A nanobody against a PTS sugar transporter subunit IIA from Eubacteriaceae

The nanobody covers a patch of helices and loops on PTS sugar transporter subunit IIA from Eubacteriaceae, where hydrophobic side chains lie among polar and charged ones. All structures and effects on binding described here come from computation, not experiment.

Target sequence: MDEKIEEVFHDVLLLSDIKTKEEVIKKMSDYLLDKGYITDEYYLATIERETIFPTGLPTKPIGTAIPHSEAENVVKPAVILAVLNNTVKFSDMSNRENEIDVGIVFLMALKGENNQINYLRNIADFCKEEENVLKIYNSKCKKEAMVIFSEEILMQST

Starting nanobody: QVQLVESGGGLVQAGGSLRLSCAASGYISSSTNMGWFRQAPGKEREGVAAMLPVFGITLYADSVKGRFTISRDKGKNTVYLQMDSLKPEDTATYYCAASNSLLIQARPDQWGQGTQVTVSS

Here is the predicted structure of the unmutated complex.
Amino acid sequence: MDEKIEEVFHDVLLLSDIKTKEEVIKKMSDYLLDKGYITDEYYLATIERETIFPTGLPTKPIGTAIPHSEAENVVKPAVILAVLNNTVKFSDMSNRENEIDVGIVFLMALKGENNQINYLRNIADFCKEEENVLKIYNSKCKKEAMVIFSEEILMQST
Amino acid sequence: QVQLVESGGGLVQAGGSLRLSCAASGYISSSTNMGWFRQAPGKEREGVAAMLPVFGITLYADSVKGRFTISRDKGKNTVYLQMDSLKPEDTATYYCAASNSLLIQARPDQWGQGTQVTVSS
């Protein structure tokens, strides 16, 4: 039996007028919850983890964050991207006393067998380049952002 | 399976230094997150330091910042913890840990057996 290998769900959300990191994580979590990817506990577990172990990265020209929760809060694997029309504060991963203006958020709902390190590497490699960050932050519609996400971050053909 | 083996623990006077080593047997990716935890008698195991190579960052507990330095020798699959200006409060069993996720800071995938560090006043 080739056990059913759950494909990781990918999507992009364009979000407006987000005021806090809690709000962006809530909207992204609700989206996945409604689709059956995560449990009821995922949001609060993710917020608690972000408080203790922040995920803000000082990418340029706009910061990035990678909120996530433990595998036990994940029903089916998903990685989704939110592009904000503004920025919200996340704490810096390397120094929680610093705050980062974040406009790009990756919500990672992955299980232990999913290749988490490859997602992290792909995100890091893409976001090293200011032109890449600017390209996705300036996306005009979901379709445009999804092409960038799929082809340049996930390294998939669309 | 990778096995993690710590060494370099011992007895040292306050203000002294120790260098812990963690050798990984078998393959471990250069992208794998590595870290150190410690557990003092009667206390919960706590994270001390971590390396997240994909992001090029290191993390430290507030209690050890400026005194401890984590480093890695890629060629030997060895992670180090340089511990300077040691205090009696640093007395604990120190564990090496590894993870392929950001959970290295709280819930790593693999642990070593630990090495004892005792700091006398």
């Amino acid at each position: 039996m080739d056990e059913k290998i759950e494909e990781v769900f990918h999507d992009v959300l364009l979000l407006s007028d987000i005021k806090t990191k809690e709000e962006v994580i809530k909207k992204m979590s609700d989206y996945l919850l409604d689709k059956g990817y995560i449990t009821d506990e995922y949001y609060l577990a993710t917020i608690e983890r972000e408080t203790i172990f922040p995920t803000g990265l000082p990418t340029k020209p706009i910061g990035t964050a990678i909120p996530h929760s433990e595998a036990e809060n994940v029903v089916k694997p998903a990685v989704i991207l939110a592009v904000l029309n503004n920025t919200v504060k996340f704490s810096d991963m390397s120094n929680r006393e610093n705050e980062i203006d974040v406009g790009i958020v990756f919500l990672m709902a992955l299980k232990g067998e999913n290749n988490q390190i490859n997602y992290l590497r792909n995100i890091a490699d893409f976001c090293k380049e200011e032109e890449n960050v600017l390209k996705i932050y300036n996306s005009k519609c979901k379709k445009e952002a999804m092409v960038i996400f799929s082809e340049e971050i996930l390294m998939q053909s669309t | 399976q990778v096995q993690l083996v710590e060494s370099g623990g011992g007895l040292v006077q306050a203000g002294g230094s120790l260098r812990l080593s963690c050798a990984a047997s078998g393959y471990i990716s250069s992208s794998t997150n590595m870290g150190w935890f410690r557990q003092a008698p009667g206390k919960e195991r706590e994270g001390v330091a971590a390396m997240l190579p994909v992001f090029g960052i290191t993390l430290y507990a507030d209690s050890v910042k400026g005194r401890f330095t984590i480093s890695r020798d890629k060629g030997k699959n060895t992670v180090y913890l340089q511990m300077d200006s040691l205090k009696p409060e640093d007395t604990a069993t120190y564990y090496c840990a590894a993870s392929n996720s950001l959970l290295i800071q709280a819930r790593p995938d693999q642990w070593g057996q630990g090495t004892q560090v005792t700091v006398s006043s």

Residues are numbered sequentially along each chain, not by an antibody scheme. In the starting model, the binder's CDR2 sets Phe55 among target Leu57, Ile66, Met93, Leu120 and Ala124, while Ser31 of CDR1 meets target Ile117 and Arg121. CDR3 stretches from target Gln116 and Ile117 across His68 to Arg49, Phe53, Glu70 and Glu72. Each trial makes one or two swaps in the parent, the best binder design up to that point, and is compared with it.

Trial 1. Arg107→Pro is predicted to diminish binding. In the parent, this CDR3 arginine rests against target Glu70 and forms a salt bridge with Glu72, whereas proline makes no lasting contact. The loss of a positive charge beside two acidic residues may account for the drop, although proline could also constrain the loop.

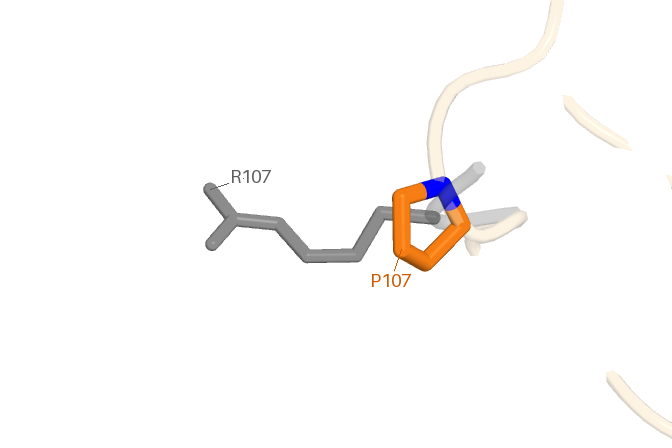
Arg107→Pro, with the old binder laid onto the new pose, the old side chain gray and the new one orange; target residues, blue in close-ups, are here too distant to be drawn. Here and below, any dashes link polar atoms that lie close in one sampled model; a bond that most other predictions lack is treated as absent in the text.

Trial 2. Ser29→Arg + Phe55→Tyr ranks far lower than the parent. Binder Ser29 only grazes target Arg121, but Phe55 is surrounded by nonpolar target side chains. The variant cannot be placed reliably on the target, so its contacts are unknown. A tyrosine hydroxyl may suit those nonpolar surroundings poorly, and the new arginine may be repelled by target Arg121.

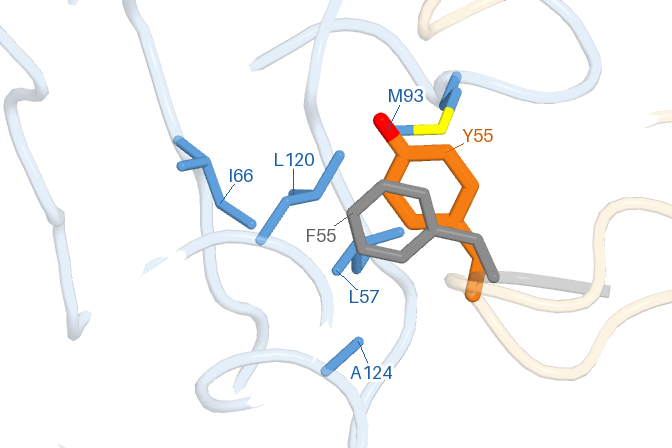
Phe55→Tyr among target Leu57, Ile66, Met93, Leu120 and Ala124.

Trial 3. With Ile57→Leu + Leu59→Phe, the nanobody is predicted to bind worse. Both CDR2 residues lie on a target loop in the parent, Ile57 against target Met93 and Ser94, and Leu59 against Ser94. The variant's binding mode is uncertain. Both swaps preserve hydrophobicity, which suggests a problem of shape or bulk at one position or both.

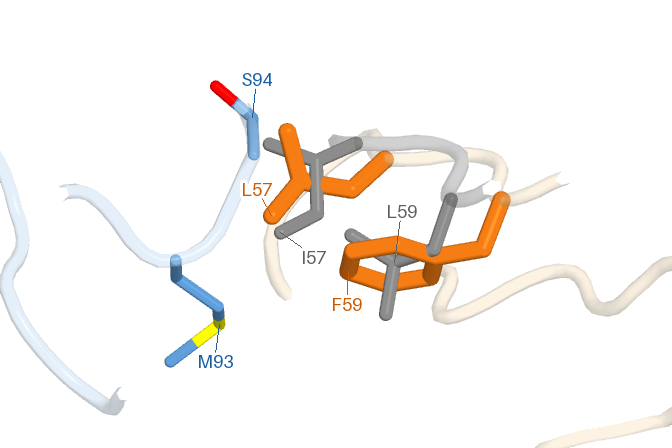
Ile57→Leu + Leu59→Phe beside target Met93 and Ser94.

Trial 4. Leu102→Tyr + Ala106→Trp is predicted to impair binding severely. In the parent's CDR3, Leu102 sits against target His68 and Leu120, and Ala106 against target Phe53. No dependable complex emerges for the variant. Two large aromatic rings may crowd places that smaller aliphatic groups already fill, but their separate effects are unresolved.

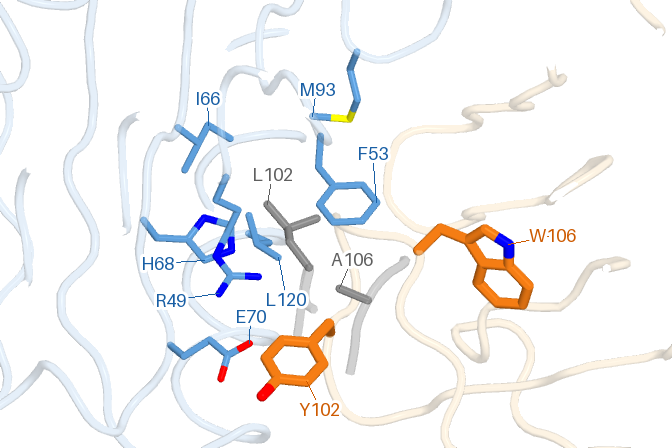
Leu102→Tyr + Ala106→Trp with target residues including Phe53, His68 and Leu120.

Trial 5. Val54→Gln is predicted to diminish binding sharply. The CDR2 valine leans on a target helix at Ile117, Leu120 and Arg121, and with glutamine the nanobody finds no well-defined position. This single swap suggests that a longer, polar side chain fits badly against the helix.

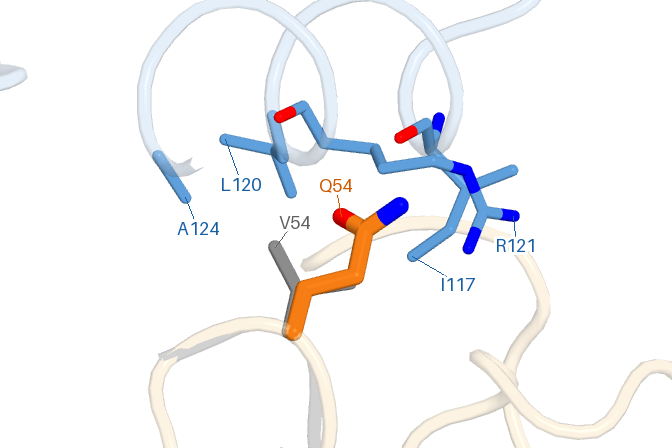
Val54→Gln, with the variant laid onto the earlier design's pose, beside target Ile117, Leu120, Arg121 and Ala124.

Trial 6. Ser29→Asn + Gln105→Asn ranks lower. Binder position 29 loses its marginal contact with target Arg121. In CDR3, Asn105 keeps the glutamine's contact with target Phe53 and adds a hydrogen bond to target Arg49, while binder Leu103 gains contact with target His68. These mostly favorable-looking changes do not explain the result.

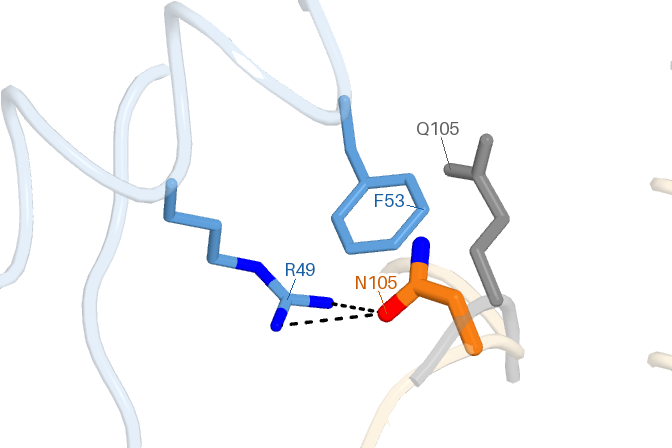
Gln105→Asn with target Arg49 and Phe53.

Trial 7. The Leu102→Ile variant is predicted to bind worse. Leucine contacts target His68 and Leu120, but the isoleucine model is too uncertain to show what replaces those contacts. The two residues are isomers of similar hydrophobicity, so moving the branch next to the backbone probably disturbs either the fit or the shape of CDR3.

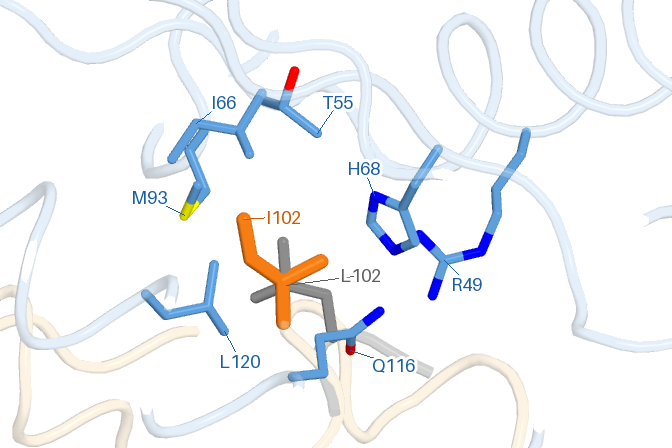
Leu102→Ile with target residues including Ile66, His68, Gln116 and Leu120.

Trial 8. Asn100→Ser + Arg107→Glu is predicted to impair binding greatly. The parent's Asn100 lies against target Ile117, and its Arg107 pairs with target Glu72. The variant has no trustworthy placement. Serine may be too short to maintain the first contact, and glutamate would bring a negative charge toward target Glu70 and Glu72; either could contribute.

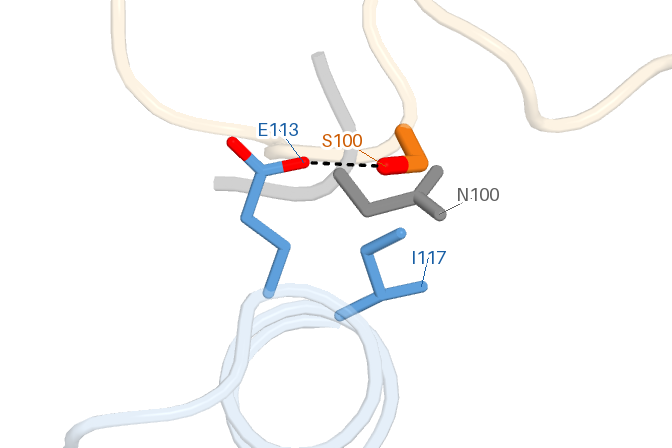
Asn100→Ser near target Glu113 and Ile117.

Trial 9. Ser101→Thr is predicted to improve binding. Both side chains rest against target Gln116 from CDR3, so the contacts alone do not account for the gain. Threonine keeps the hydroxyl and adds a methyl group, which might fill space or steady the loop. The variant becomes the parent, carrying Thr101 forward.

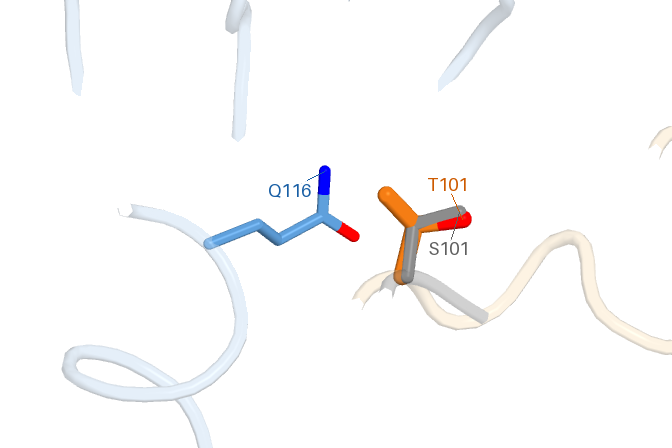
Ser101→Thr beside target Gln116.

Trial 10. Leu52→Arg ranks far lower than the new parent. This CDR2 leucine only brushes target Met93, yet with arginine there the complex can no longer be modelled with confidence. A long, charged side chain may be hard to accommodate beside the hydrophobic patch, or may unsettle CDR2 itself.

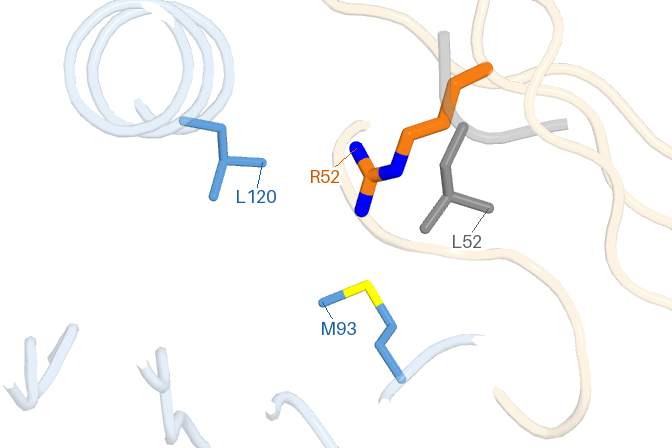
Leu52→Arg, with the variant laid onto the earlier design's pose, near target Met93 and Leu120.

Trial 11. With Ser31→Gly + Phe55→Tyr, the nanobody is predicted to bind much worse. Glycine lacks the hydroxyl of binder Ser31, a residue hydrogen-bonded to target Arg121, while tyrosine adds one to the ring lodged in the target's hydrophobic patch. The new contacts cannot be assigned. Tyr55 is shared with trial 2, which makes it a likely contributor, although neither trial isolates it.

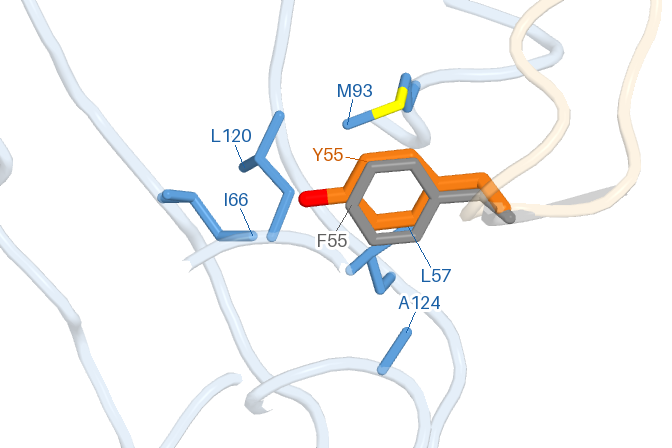
Phe55→Tyr, with the variant laid onto the earlier design's pose, among target Leu57, Ile66, Met93, Leu120 and Ala124.

Trial 12. Thr58→Ala + Leu103→Asp is predicted to boost binding. In CDR3, Leu103 lies against the polar target residues Arg49, His68 and Glu70, whereas Asp103 forms a salt bridge with Arg49. In CDR2, Ala58 lightly touches target Ser94, where threonine has no stable contact. Elsewhere, the backbone of binder Leu102 gains a hydrogen bond to target Arg49, binder Leu59 reaches target Met93, and binder Ile57 loses target Ser94. Charge pairing is a plausible reason for the gain, but neither swap is tested alone. Both pass into the parent.

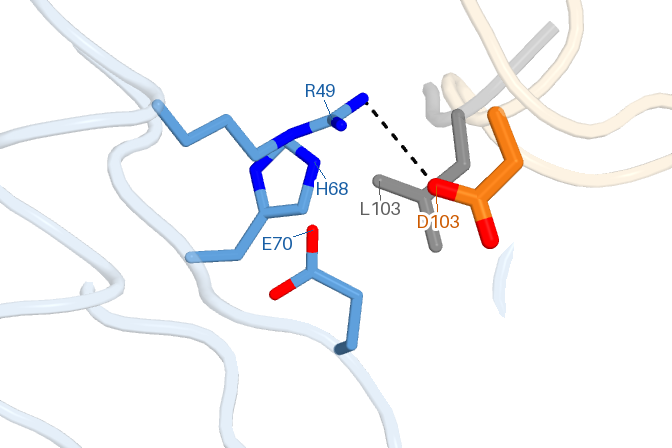
Leu103→Asp with target Arg49, His68 and Glu70.

Trial 13. Leu59→Asp + Thr101→Arg is predicted to diminish binding markedly. The parent's Leu59 covers target Met93 and Ser94, and its Thr101 meets target Gln116. The variant has no convincing bound arrangement. Aspartate would put a charge against the methionine, and arginine may be too large for a site that accepts serine and threonine.

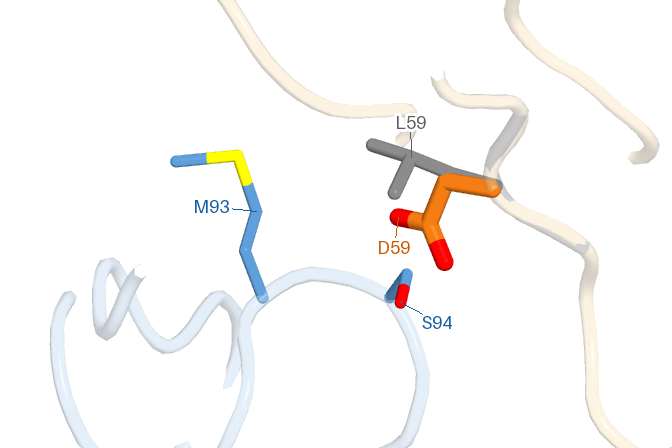
Leu59→Asp, with the variant laid onto the earlier design's pose, beside target Met93 and Ser94.

Trial 14. Asn100→Gly + Leu102→Lys ranks far lower. In the parent, Asn100 touches target Ile117 and shares a backbone hydrogen bond with it. Binder Leu102 contacts target His68 and Leu120 while its backbone bonds to target Arg49 and Gln116. How the variant sits is unclear. Glycine may loosen this closely held stretch of CDR3, and lysine would bring a charge to a largely nonpolar contact.

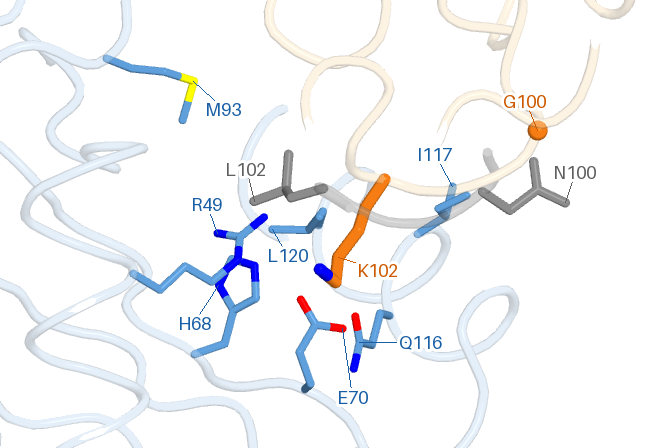
Asn100→Gly + Leu102→Lys with target residues including Arg49, His68, Gln116, Ile117 and Leu120.

Trial 15. Val54→Ser is predicted to impair binding. Serine retains the valine's contacts with target Leu120 and Arg121 but loses Ile117, and neighboring binder Phe55 loses target Met93. Together with the larger penalty for glutamine in trial 5, this suggests that the position favors a compact nonpolar group and tolerates a small polar residue better than a long one.

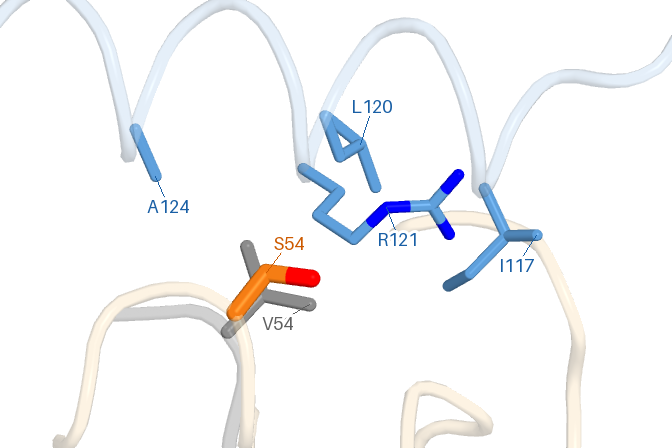
Val54→Ser beside target Ile117, Leu120, Arg121 and Ala124.

Trial 16. With Leu52→Ile + Leu59→Val, the nanobody is predicted to bind better. The swapped CDR2 residues keep their partners: Ile52 still just reaches target Met93, and Val59 still rests on target Met93 and Ser94. The gains appear elsewhere, as binder Ser31 regains target Ile117 and binder Ile57 regains target Ser94. One or both β-branched residues may help the loops seat more closely. This variant becomes the parent.

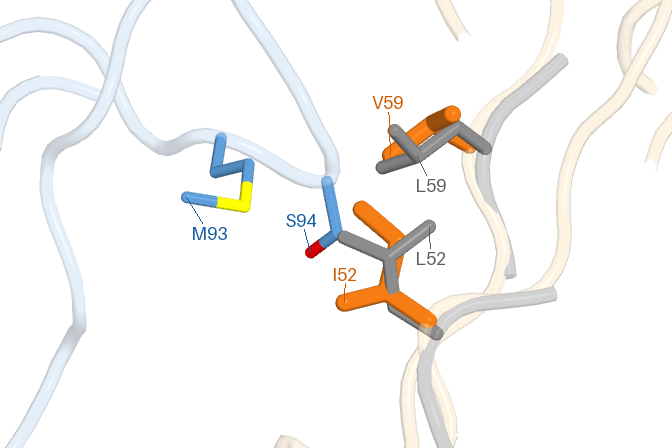
Leu52→Ile + Leu59→Val with target Met93 and Ser94.

Trial 17. Val54→Lys + Asn100→Gln is predicted to impair binding heavily. Binder Val54 contacts target Leu120 and Arg121 in the parent, and Asn100 contacts target Ile117. No reliable geometry is obtained for the variant. A long, positive side chain beside target Arg121 is a likely liability, in keeping with the other swaps at position 54, though the longer amide at 100 may also matter.

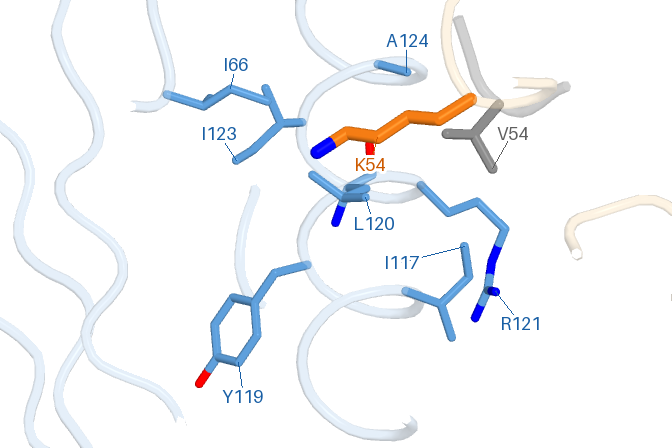
Val54→Lys, with the variant laid onto the earlier design's pose, near target residues including Ile117, Leu120, Arg121 and Ala124.

Trial 18. Leu102→Met + Asp103→Tyr ranks much lower. Binder Met102 keeps target His68 and Leu120 and reaches Met93, but lacks the leucine's contact with target Ile66 and its backbone hydrogen bond to Gln116. Binder Asp103 only skims target Arg49 in this parent, and Tyr103 lies against target His68 instead. Binder Ser31 also loses target Ile117. The new contacts apparently fail to offset those lost, with each swap's share unknown.

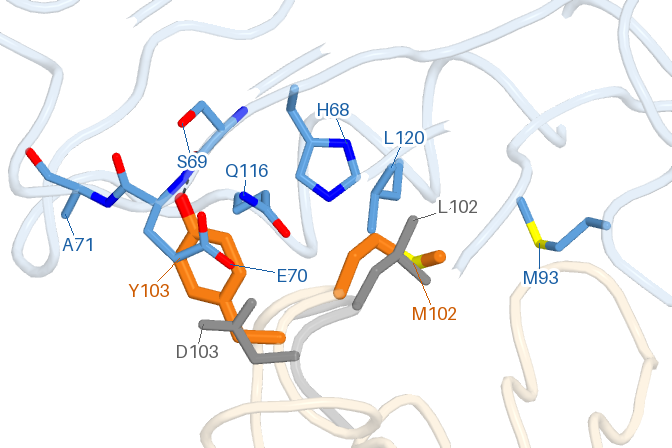
Leu102→Met + Asp103→Tyr with target residues including His68, Met93, Gln116 and Leu120.

The best design overall comes from trial 16 and carries Leu52→Ile + Thr58→Ala + Leu59→Val + Ser101→Thr + Leu103→Asp. It ranks far higher than the starting nanobody, and its interface is modelled with confidence.

Final nanobody: QVQLVESGGGLVQAGGSLRLSCAASGYISSSTNMGWFRQAPGKEREGVAAMIPVFGIAVYADSVKGRFTISRDKGKNTVYLQMDSLKPEDTATYYCAASNTLDIQARPDQWGQGTQVTVSS

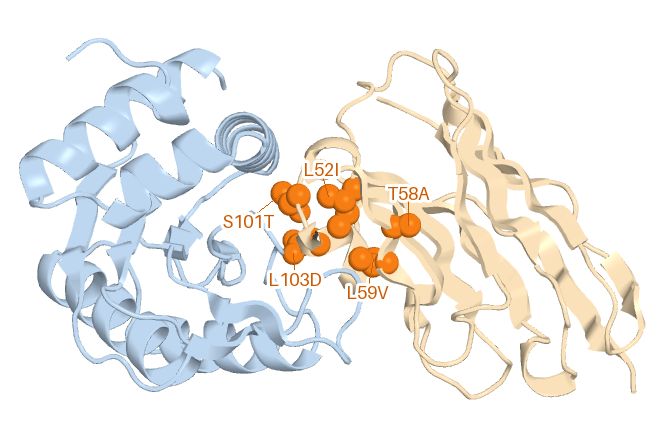
The whole final complex, with the target pale blue, the binder pale orange and the side chains that differ from the start as orange spheres.

The predictions favor a binder with a closely fitted hydrophobic center: phenylalanine at 55 in the patch around target Ile66, Met93 and Leu120, valine at 54 against the helix, and leucine at 102 against target Ile66, His68 and Leu120. Around it they favor branched aliphatic residues at binder positions 52, 57 and 59 near target Met93, and threonine at 101 beside target Gln116. Binder Ser31 and Asn100 cover target Ile117, binder Gln105 and Ala106 cover target Phe53, and framework Lys65 hydrogen-bonds to target Asn95. Aspartate at binder 103 is favored together with alanine at 58, and arginine over proline at 107, although neither salt bridge persists in the final model. The predictions disfavor polar residues at 54, arginine at 52 and even isoleucine at 102. On the weaker evidence of paired swaps, they also disfavor tyrosine at 55 and added bulk or charge at 59, 101, 102 and 106.